The target was a DUF4259 domain-containing protein from Delftia.

Target sequence: MGTWSTEIFGNDESFHWLGLLERKKDYSLIRESFEEINVAKDSYIEIDLASGALAAAEVIAQAYGHPGSSINIVERIAEWLEFDCIESPSPDLLPMARLAVGRVLRPPCEALEGWQSVEDLEEWCQHVRALQARLNMVS

Starting antibody Fv, with heavy (H:) and light (L:) chains each numbered sequentially: VH: QVQLVQSGSEVKKPGASVTVSCKASGYNSTAHSYHWVRQAPGQGLEWIGWIYLLLDETNYGQKFEDRVSMTRETSISTAYMELRSLRSDDTAVYYCLTLKYTPDDIRDYWGQGTLVTVSS VL: DIQMTQSPSTLSASVGDRVTITCRASQTIDDSLAWYQQKPGKAPNILIYKASILANGVPARFSGGGSGTEFTLTISGLQPDDFATYYCQQSDIDSFTFGQGTKVEIK

Predicted starting complex, target first:
Amino acid sequence: MGTWSTEIFGNDESFHWLGLLERKKDYSLIRESFEEINVAKDSYIEIDLASGALAAAEVIAQAYGHPGSSINIVERIAEWLEFDCIESPSPDLLPMARLAVGRVLRPPCEALEGWQSVEDLEEWCQHVRALQARLNMVS
Amino acid sequence: QVQLVQSGSEVKKPGASVTVSCKASGYNSTAHSYHWVRQAPGQGLEWIGWIYLLLDETNYGQKFEDRVSMTRETSISTAYMELRSLRSDDTAVYYCLTLKYTPDDIRDYWGQGTLVTVSS
Amino acid sequence: DIQMTQSPSTLSASVGDRVTITCRASQTIDDSLAWYQQKPGKAPNILIYKASILANGVPARFSGGGSGTEFTLTISGLQPDDFATYYCQQSDIDSFTFGQGTKVEIK
């Protein structure tokens, strides 16, 4: 399980999640990713759940016209949204995404741990907050 | 291992302010909440508030909202708690506390405590 | 802030006894409840989190139960080292409140 950048898709967990999504024709994986984290409260959030929630939120942000900056990820999500998924996102997925992203930024959460430096943690936090901002641009 | 080292004891007059520091060592301290808890002589534990260093966010207990400020200096892994408008019933040992979670365990790390005495 | 109420305030017991301490929250906190032990002159130490999960290194004679608004700490077969004050503590993302404490004393 590797991490090679501070970007949201800069790790194996997020790429694995995206591969699972590409085998789906609807938003059920995205909804499940949000539901599980949004009921956690003070429970420990493991890395696969945190990574999945951030990846799912990127899909929602892009579905509403606010894609991220990683071109190869944007193209994979666009392909899924246009050719594989048979549904539009339910409106309740957007507030669920906003809550899930907020939870990932707070302990206890494995995604906050394991960075080699404070600088890397802060850089990752900037990427997550940029996603948060893009979700908040949707009206 | 995480260690929390607090500043030394203080003697203050009513109406003054006090600042207690809590320096964390042993690992990356930025992605943790630091709680402040006090204990008056012979009394129970009372939560004052927390600061989350990564986002520079605070939350204060309702009793303290008007008189407390919590700040941070991340370059030296230090959290600060200022309590203003001191009264004699603010005499207590003040602790900083952080919790470290793993998937199947929890560890609590407490500072050694700082006695603040408020007397005329 | 959520209010946490412990009972009893003081409990007298002998070595070998089973003791139970109760904690009530002013509103539901699901299982977001911890128990701490404090010996005189020392900082507290966590025993149990998520209502029932023992922190690593805590003896199996300690157990926690309950959910929602009512919680218990049970010590089965009280040992000399267990005479201390016990606090319940609720946590959620925003707050961290303690019960008033239960002192367990030698009978």

All structures and binding effects described here were computed, and would need testing at the bench.

The first trial combined H:T30I and H:E57D. H:Thr30 had rested against target Leu121, and H:Glu57 had formed a salt bridge with target Arg106. The modelled interaction got far weaker, and the variant could not be placed reliably on the target. Aspartate keeps glutamate's charge but is one carbon shorter, so it may have fallen short of the arginine, though the isoleucine could also have been responsible.

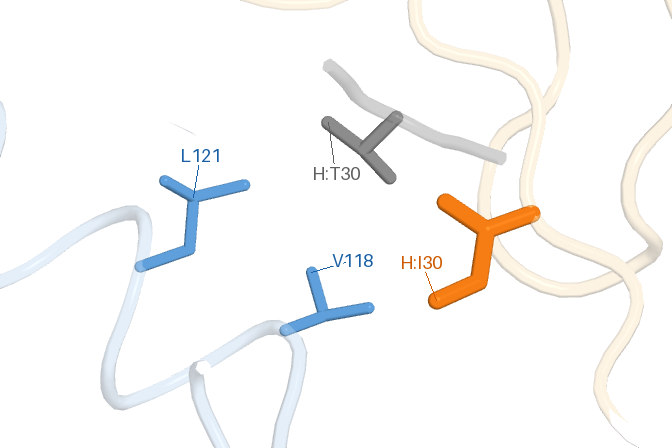
H:T30I beside target Val118 and Leu121, with the old side chain gray, the new one orange and target residues blue. Throughout, dashed lines are the polar contacts of just the one model drawn; only those that persist from model to model count as bonds in the text.

Trial 2 paired H:L55V with L:I93W. H:Leu55 had grazed target Leu105, Arg106, Cys125 and Arg129, while L:Ile93 had lightly brushed target Lys41, Arg103 and Arg106. This variant scored far below the parent sequence. Its binding geometry was uncertain, but tryptophan may have been too bulky, or valine too short. Even lightly engaged positions may limit side-chain size.

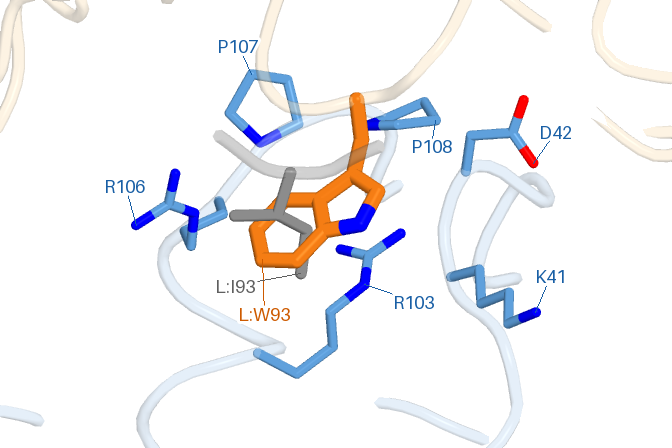
L:I93W with target Lys41, Asp42, Arg103, Arg106, Pro107 and Pro108.

In trial 3, H:L54V and H:L55F changed neighbors in CDR-H2. H:Leu54 had nestled against target Leu121 and Cys125, with H:Leu55 at the fringe of that helical patch. The predicted effect was negative, and no dependable arrangement of the complex emerged. Both replacements were hydrophobic, which suggested that shape mattered here as well as greasiness.

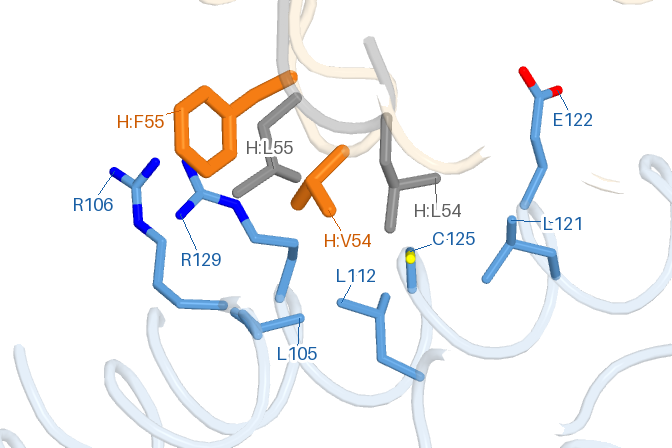
H:L54V and H:L55F among target Leu105, Arg106, Leu112, Leu121, Glu122, Cys125 and Arg129.

Trial 4 made H:L54W, at the same contact with target Leu121 and Cys125, and L:D30Q, at a salt bridge to target Lys41. The result was expected to be a much weaker binder, and its contacts could not be assigned. The large indole ring may have crowded the helix, while neutral glutamine could not have preserved the charge pair.

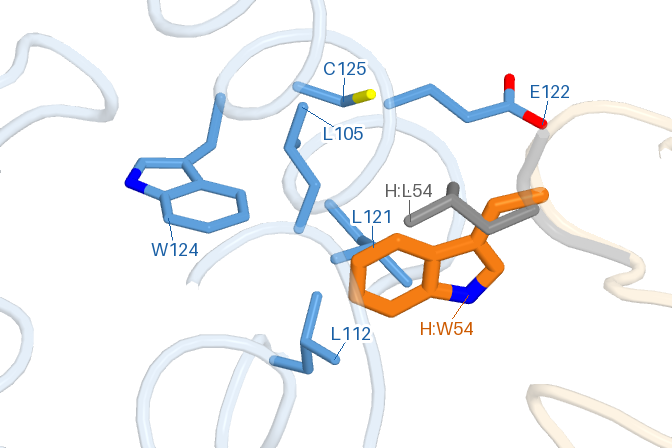
H:L54W overlaid on the parent pose, near target Leu105, Leu112, Leu121, Glu122, Trp124 and Cys125.

Trial 5 tested H:L54I and L:I93T, again changing the leucine against target Leu121 and Cys125, along with the isoleucine that skimmed target Lys41, Arg103 and Arg106. The pair was predicted to destabilize the complex, and the binding mode was unresolved. Valine, tryptophan and isoleucine had now all appeared at H:54 in poorer variants. That hinted at a preference for leucine, although each had come with a second edit.

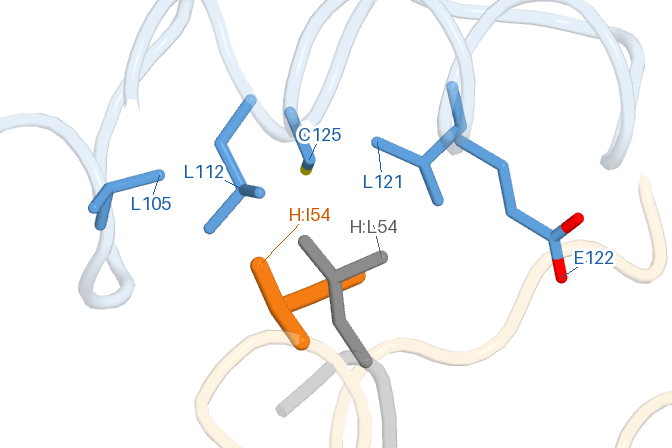
H:L54I with target Leu105, Leu112, Leu121, Glu122 and Cys125.

Trial 6 introduced L:K50D and L:D92P. L:Lys50 had made a salt bridge to target Asp42 and a hydrogen bond to target Ser43, whereas L:Asp92 had no lasting contact. The variant scored far below the parent sequence and gave no trustworthy placement. Reversing the charge probably turned attraction to target Asp42 into repulsion, and proline may also have distorted CDR-L3.

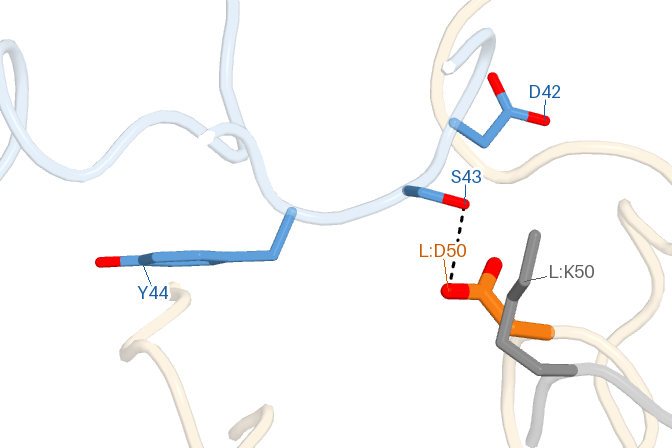
L:K50D with target Asp42, Ser43 and Tyr44.

Trial 7 changed CDR-H1 with H:T30L and H:S33D. H:Thr30 had lain against target Leu121, and H:Ser33 had only just reached target Pro107. The modelled interaction got stronger, and both edits entered the parent sequence. H:Leu30 now met target Val118, and H:Asp33 formed a salt bridge with target Arg106. Nearby, H:Tyr27 gained contact with target Gln116, and H:Ala31 with target Leu112. A better hydrophobic fit and an added charge pair could both have helped, but their contributions could not be separated.

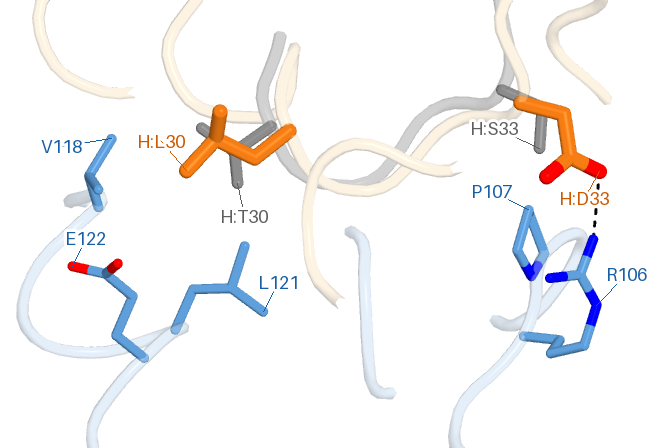
H:T30L and H:S33D with target Arg106, Pro107, Val118, Leu121 and Glu122.

Trial 8 combined H:N28S and L:S32D. H:Asn28 had hydrogen-bonded to the backbone of target Glu113, and L:Ser32 to target Asp42. The predicted effect was strongly negative, leaving the antibody's position in doubt. Serine may have been too short to reach the backbone, and the new aspartate would have put like charges side by side.

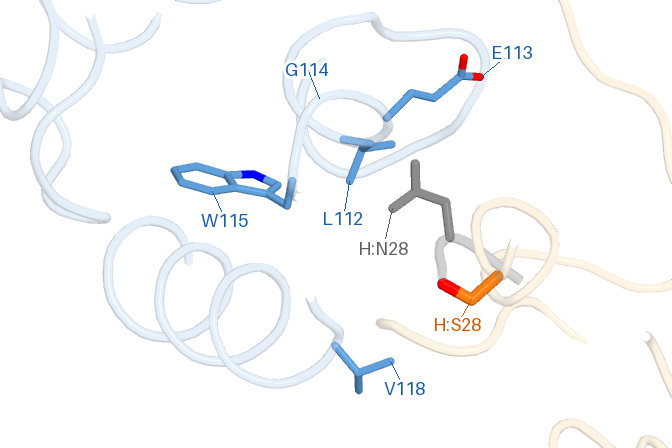
H:N28S overlaid on the parent pose, near target Leu112, Glu113, Gly114, Trp115 and Val118.

In trial 9, L:S32D came with H:D105S. The light-chain serine had bonded to target Asp42, while H:Asp105 had no consistent partner on the target. This too was expected to be a far weaker binder, with no reliable geometry. Two large losses sharing L:S32D made repulsion from target Asp42 the simplest explanation, though that edit was never tested alone.

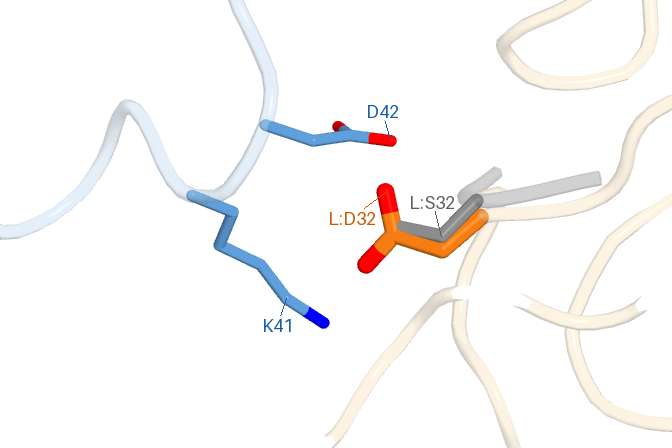
L:S32D overlaid on the parent pose, beside target Lys41 and Asp42.

Trial 10 made H:H32G and L:S32Q. H:His32 had made glancing contact with target Pro107 and Glu113, and L:Ser32 had held its hydrogen bond to target Asp42. The modelled interaction got weaker. L:Gln32 only brushed target Asp42, without the bond, and H:Gly32 kept just a faint contact with target Pro107. H:Leu55 gained contact with target Leu105, but H:Tyr27 lost its packing against target Gln116. Since glutamine is neutral, the result suggested that serine's compact size mattered too, although glycine may also have loosened CDR-H1.

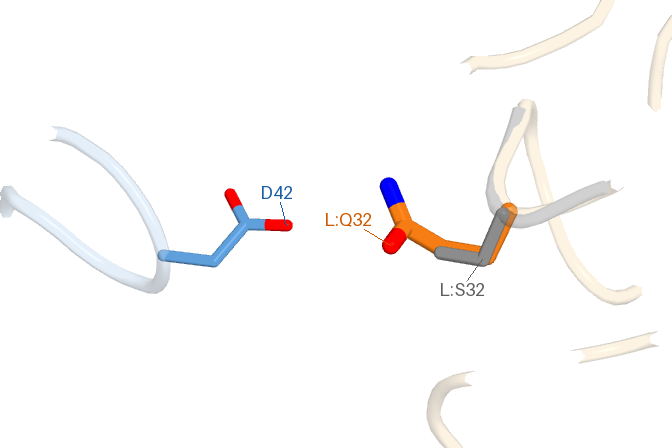
L:S32Q beside target Asp42, with the parent overlaid on the variant's pose.

Trial 11 paired H:D33Y with H:Y52L. H:Asp33 had bridged to target Arg106. H:Tyr52 had lain across target Leu105, Arg106 and Pro107, hydrogen-bonding to the backbone of that leucine. The variant scored about level with the parent sequence, which was retained. Both new side chains settled against target Pro107, and the salt bridge and hydrogen bond disappeared. Aromatic rings often stack well on proline, so H:Tyr33 may have offset those losses.

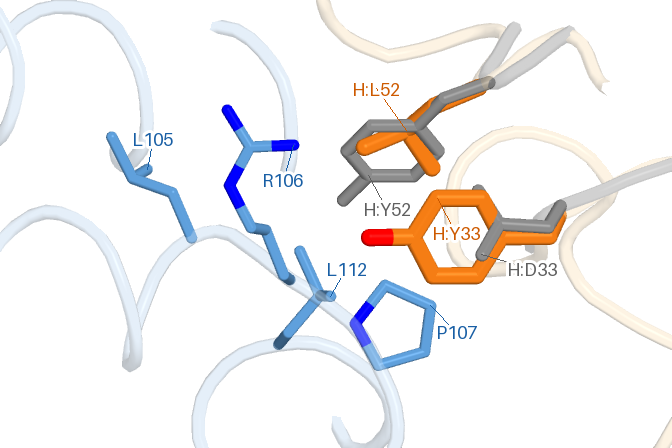
H:Y52L and H:D33Y with target Leu105, Arg106, Pro107 and Leu112.

Trial 12 tested H:Y52F and L:S95T. The first removed the hydroxyl from the tyrosine that had bonded to the backbone of target Leu105, and the second changed a serine with no persistent target contact. Together they were predicted to stabilize the complex, and both were carried forward. H:Phe52 sat against target Leu105, Pro107 and Leu112, while L:Thr95 remained unengaged. H:His32 came to rest on target Glu113, though H:Tyr27 lost its packing with target Gln116. A wholly nonpolar ring plausibly suited this leucine and proline patch, but an indirect contribution from the threonine could not be excluded.

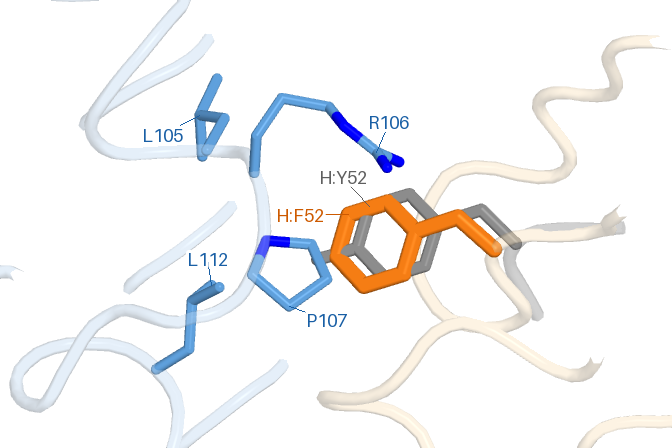
H:Y52F with target Leu105, Arg106, Pro107 and Leu112.

Trial 13 introduced H:H32Y and H:D56G. H:His32 had leaned on target Glu113, and H:Asp56 had made no stable contact. The predicted effect was positive, so this variant became the parent sequence. H:Tyr32 kept the contact with target Glu113, and H:Gly56 made none of note. H:Tyr27 regained target Gln116 and added a hydrogen bond to the backbone of target Trp115. The edited residues' own contacts did not explain the gain. The larger ring may have repositioned CDR-H1, or glycine may have eased a turn in CDR-H2.

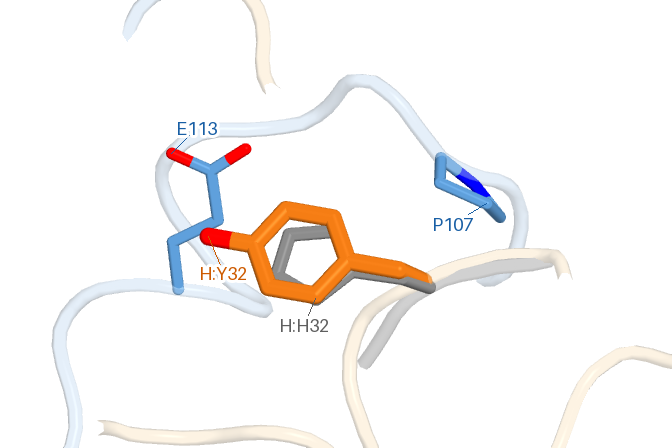
H:H32Y with target Pro107 and Glu113.

Trial 14 combined H:Y32L and L:S91P. H:Tyr32 had pressed against target Glu113, and L:Ser91 had hydrogen-bonded to target Asp42. The variant scored below the parent sequence. H:Leu32 merely grazed target Pro107 and Glu113, L:Pro91 scarcely reached target Asp42, and H:Tyr27 again lost its packing with target Gln116. Leucine lacks a flat ring and proline cannot donate a hydrogen bond, so either edit could have caused the loss.

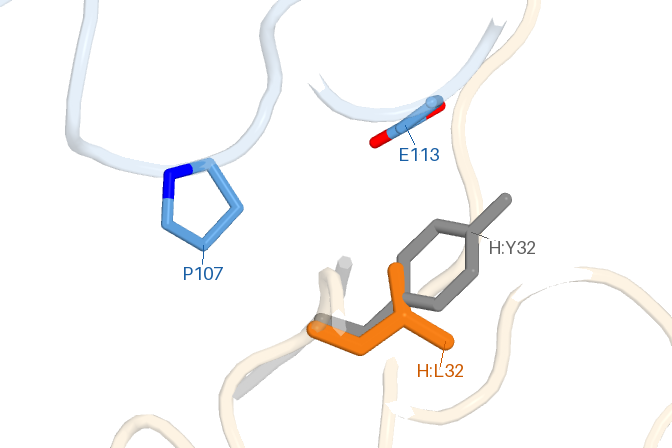
H:Y32L with target Pro107 and Glu113.

The best design overall came from trial 13 and carried H:T30L, H:H32Y, H:S33D, H:Y52F, H:D56G and L:S95T. It was expected to be a far stronger binder than the starting antibody, and its interface was modelled with confidence.

Final sequence: VH: QVQLVQSGSEVKKPGASVTVSCKASGYNSLAYDYHWVRQAPGQGLEWIGWIFLLLGETNYGQKFEDRVSMTRETSISTAYMELRSLRSDDTAVYYCLTLKYTPDDIRDYWGQGTLVTVSS VL: DIQMTQSPSTLSASVGDRVTITCRASQTIDDSLAWYQQKPGKAPNILIYKASILANGVPARFSGGGSGTEFTLTISGLQPDDFATYYCQQSDIDTFTFGQGTKVEIK

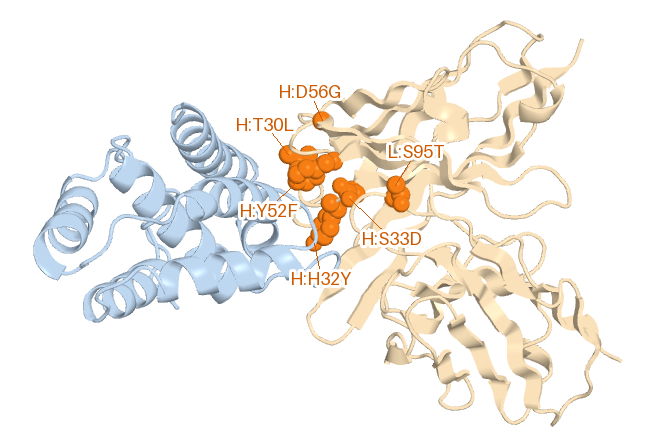
The final complex, with the target pale blue, the binder pale orange and side chains that differ from the start as orange spheres.

Against this target, the predictions favored a heavy chain that covered nonpolar surface with well-fitted side chains: H:Leu30 on target Val118, H:Phe52 on target Pro107 and Leu112, and H:Leu54 on target Leu121 and Cys125. They also favored a ring at H:32 against target Glu113, with H:Tyr27 and H:Asn28 hydrogen-bonding to the nearby target backbone. Acidic H:Asp33 and H:Glu57 paired with target Arg106, although one variant gave up the H:Asp33 bridge at no net predicted cost. In CDR-H3, H:Tyr101 covered target Pro108, and H:Pro103 met target Tyr44 and Glu46.

On the light chain, the predictions favored acidic L:Asp30 and nonpolar L:Ile93 at target Lys41, and positive L:Lys50 with the small donors L:Ser32 and L:Ser91 around target Asp42. They argued against placing negative charge near that aspartate, removing its hydrogen-bond partners, replacing H:Leu54 or losing the ring at H:32. Because every trial changed two residues, each of these preferences remained an inference from paired edits.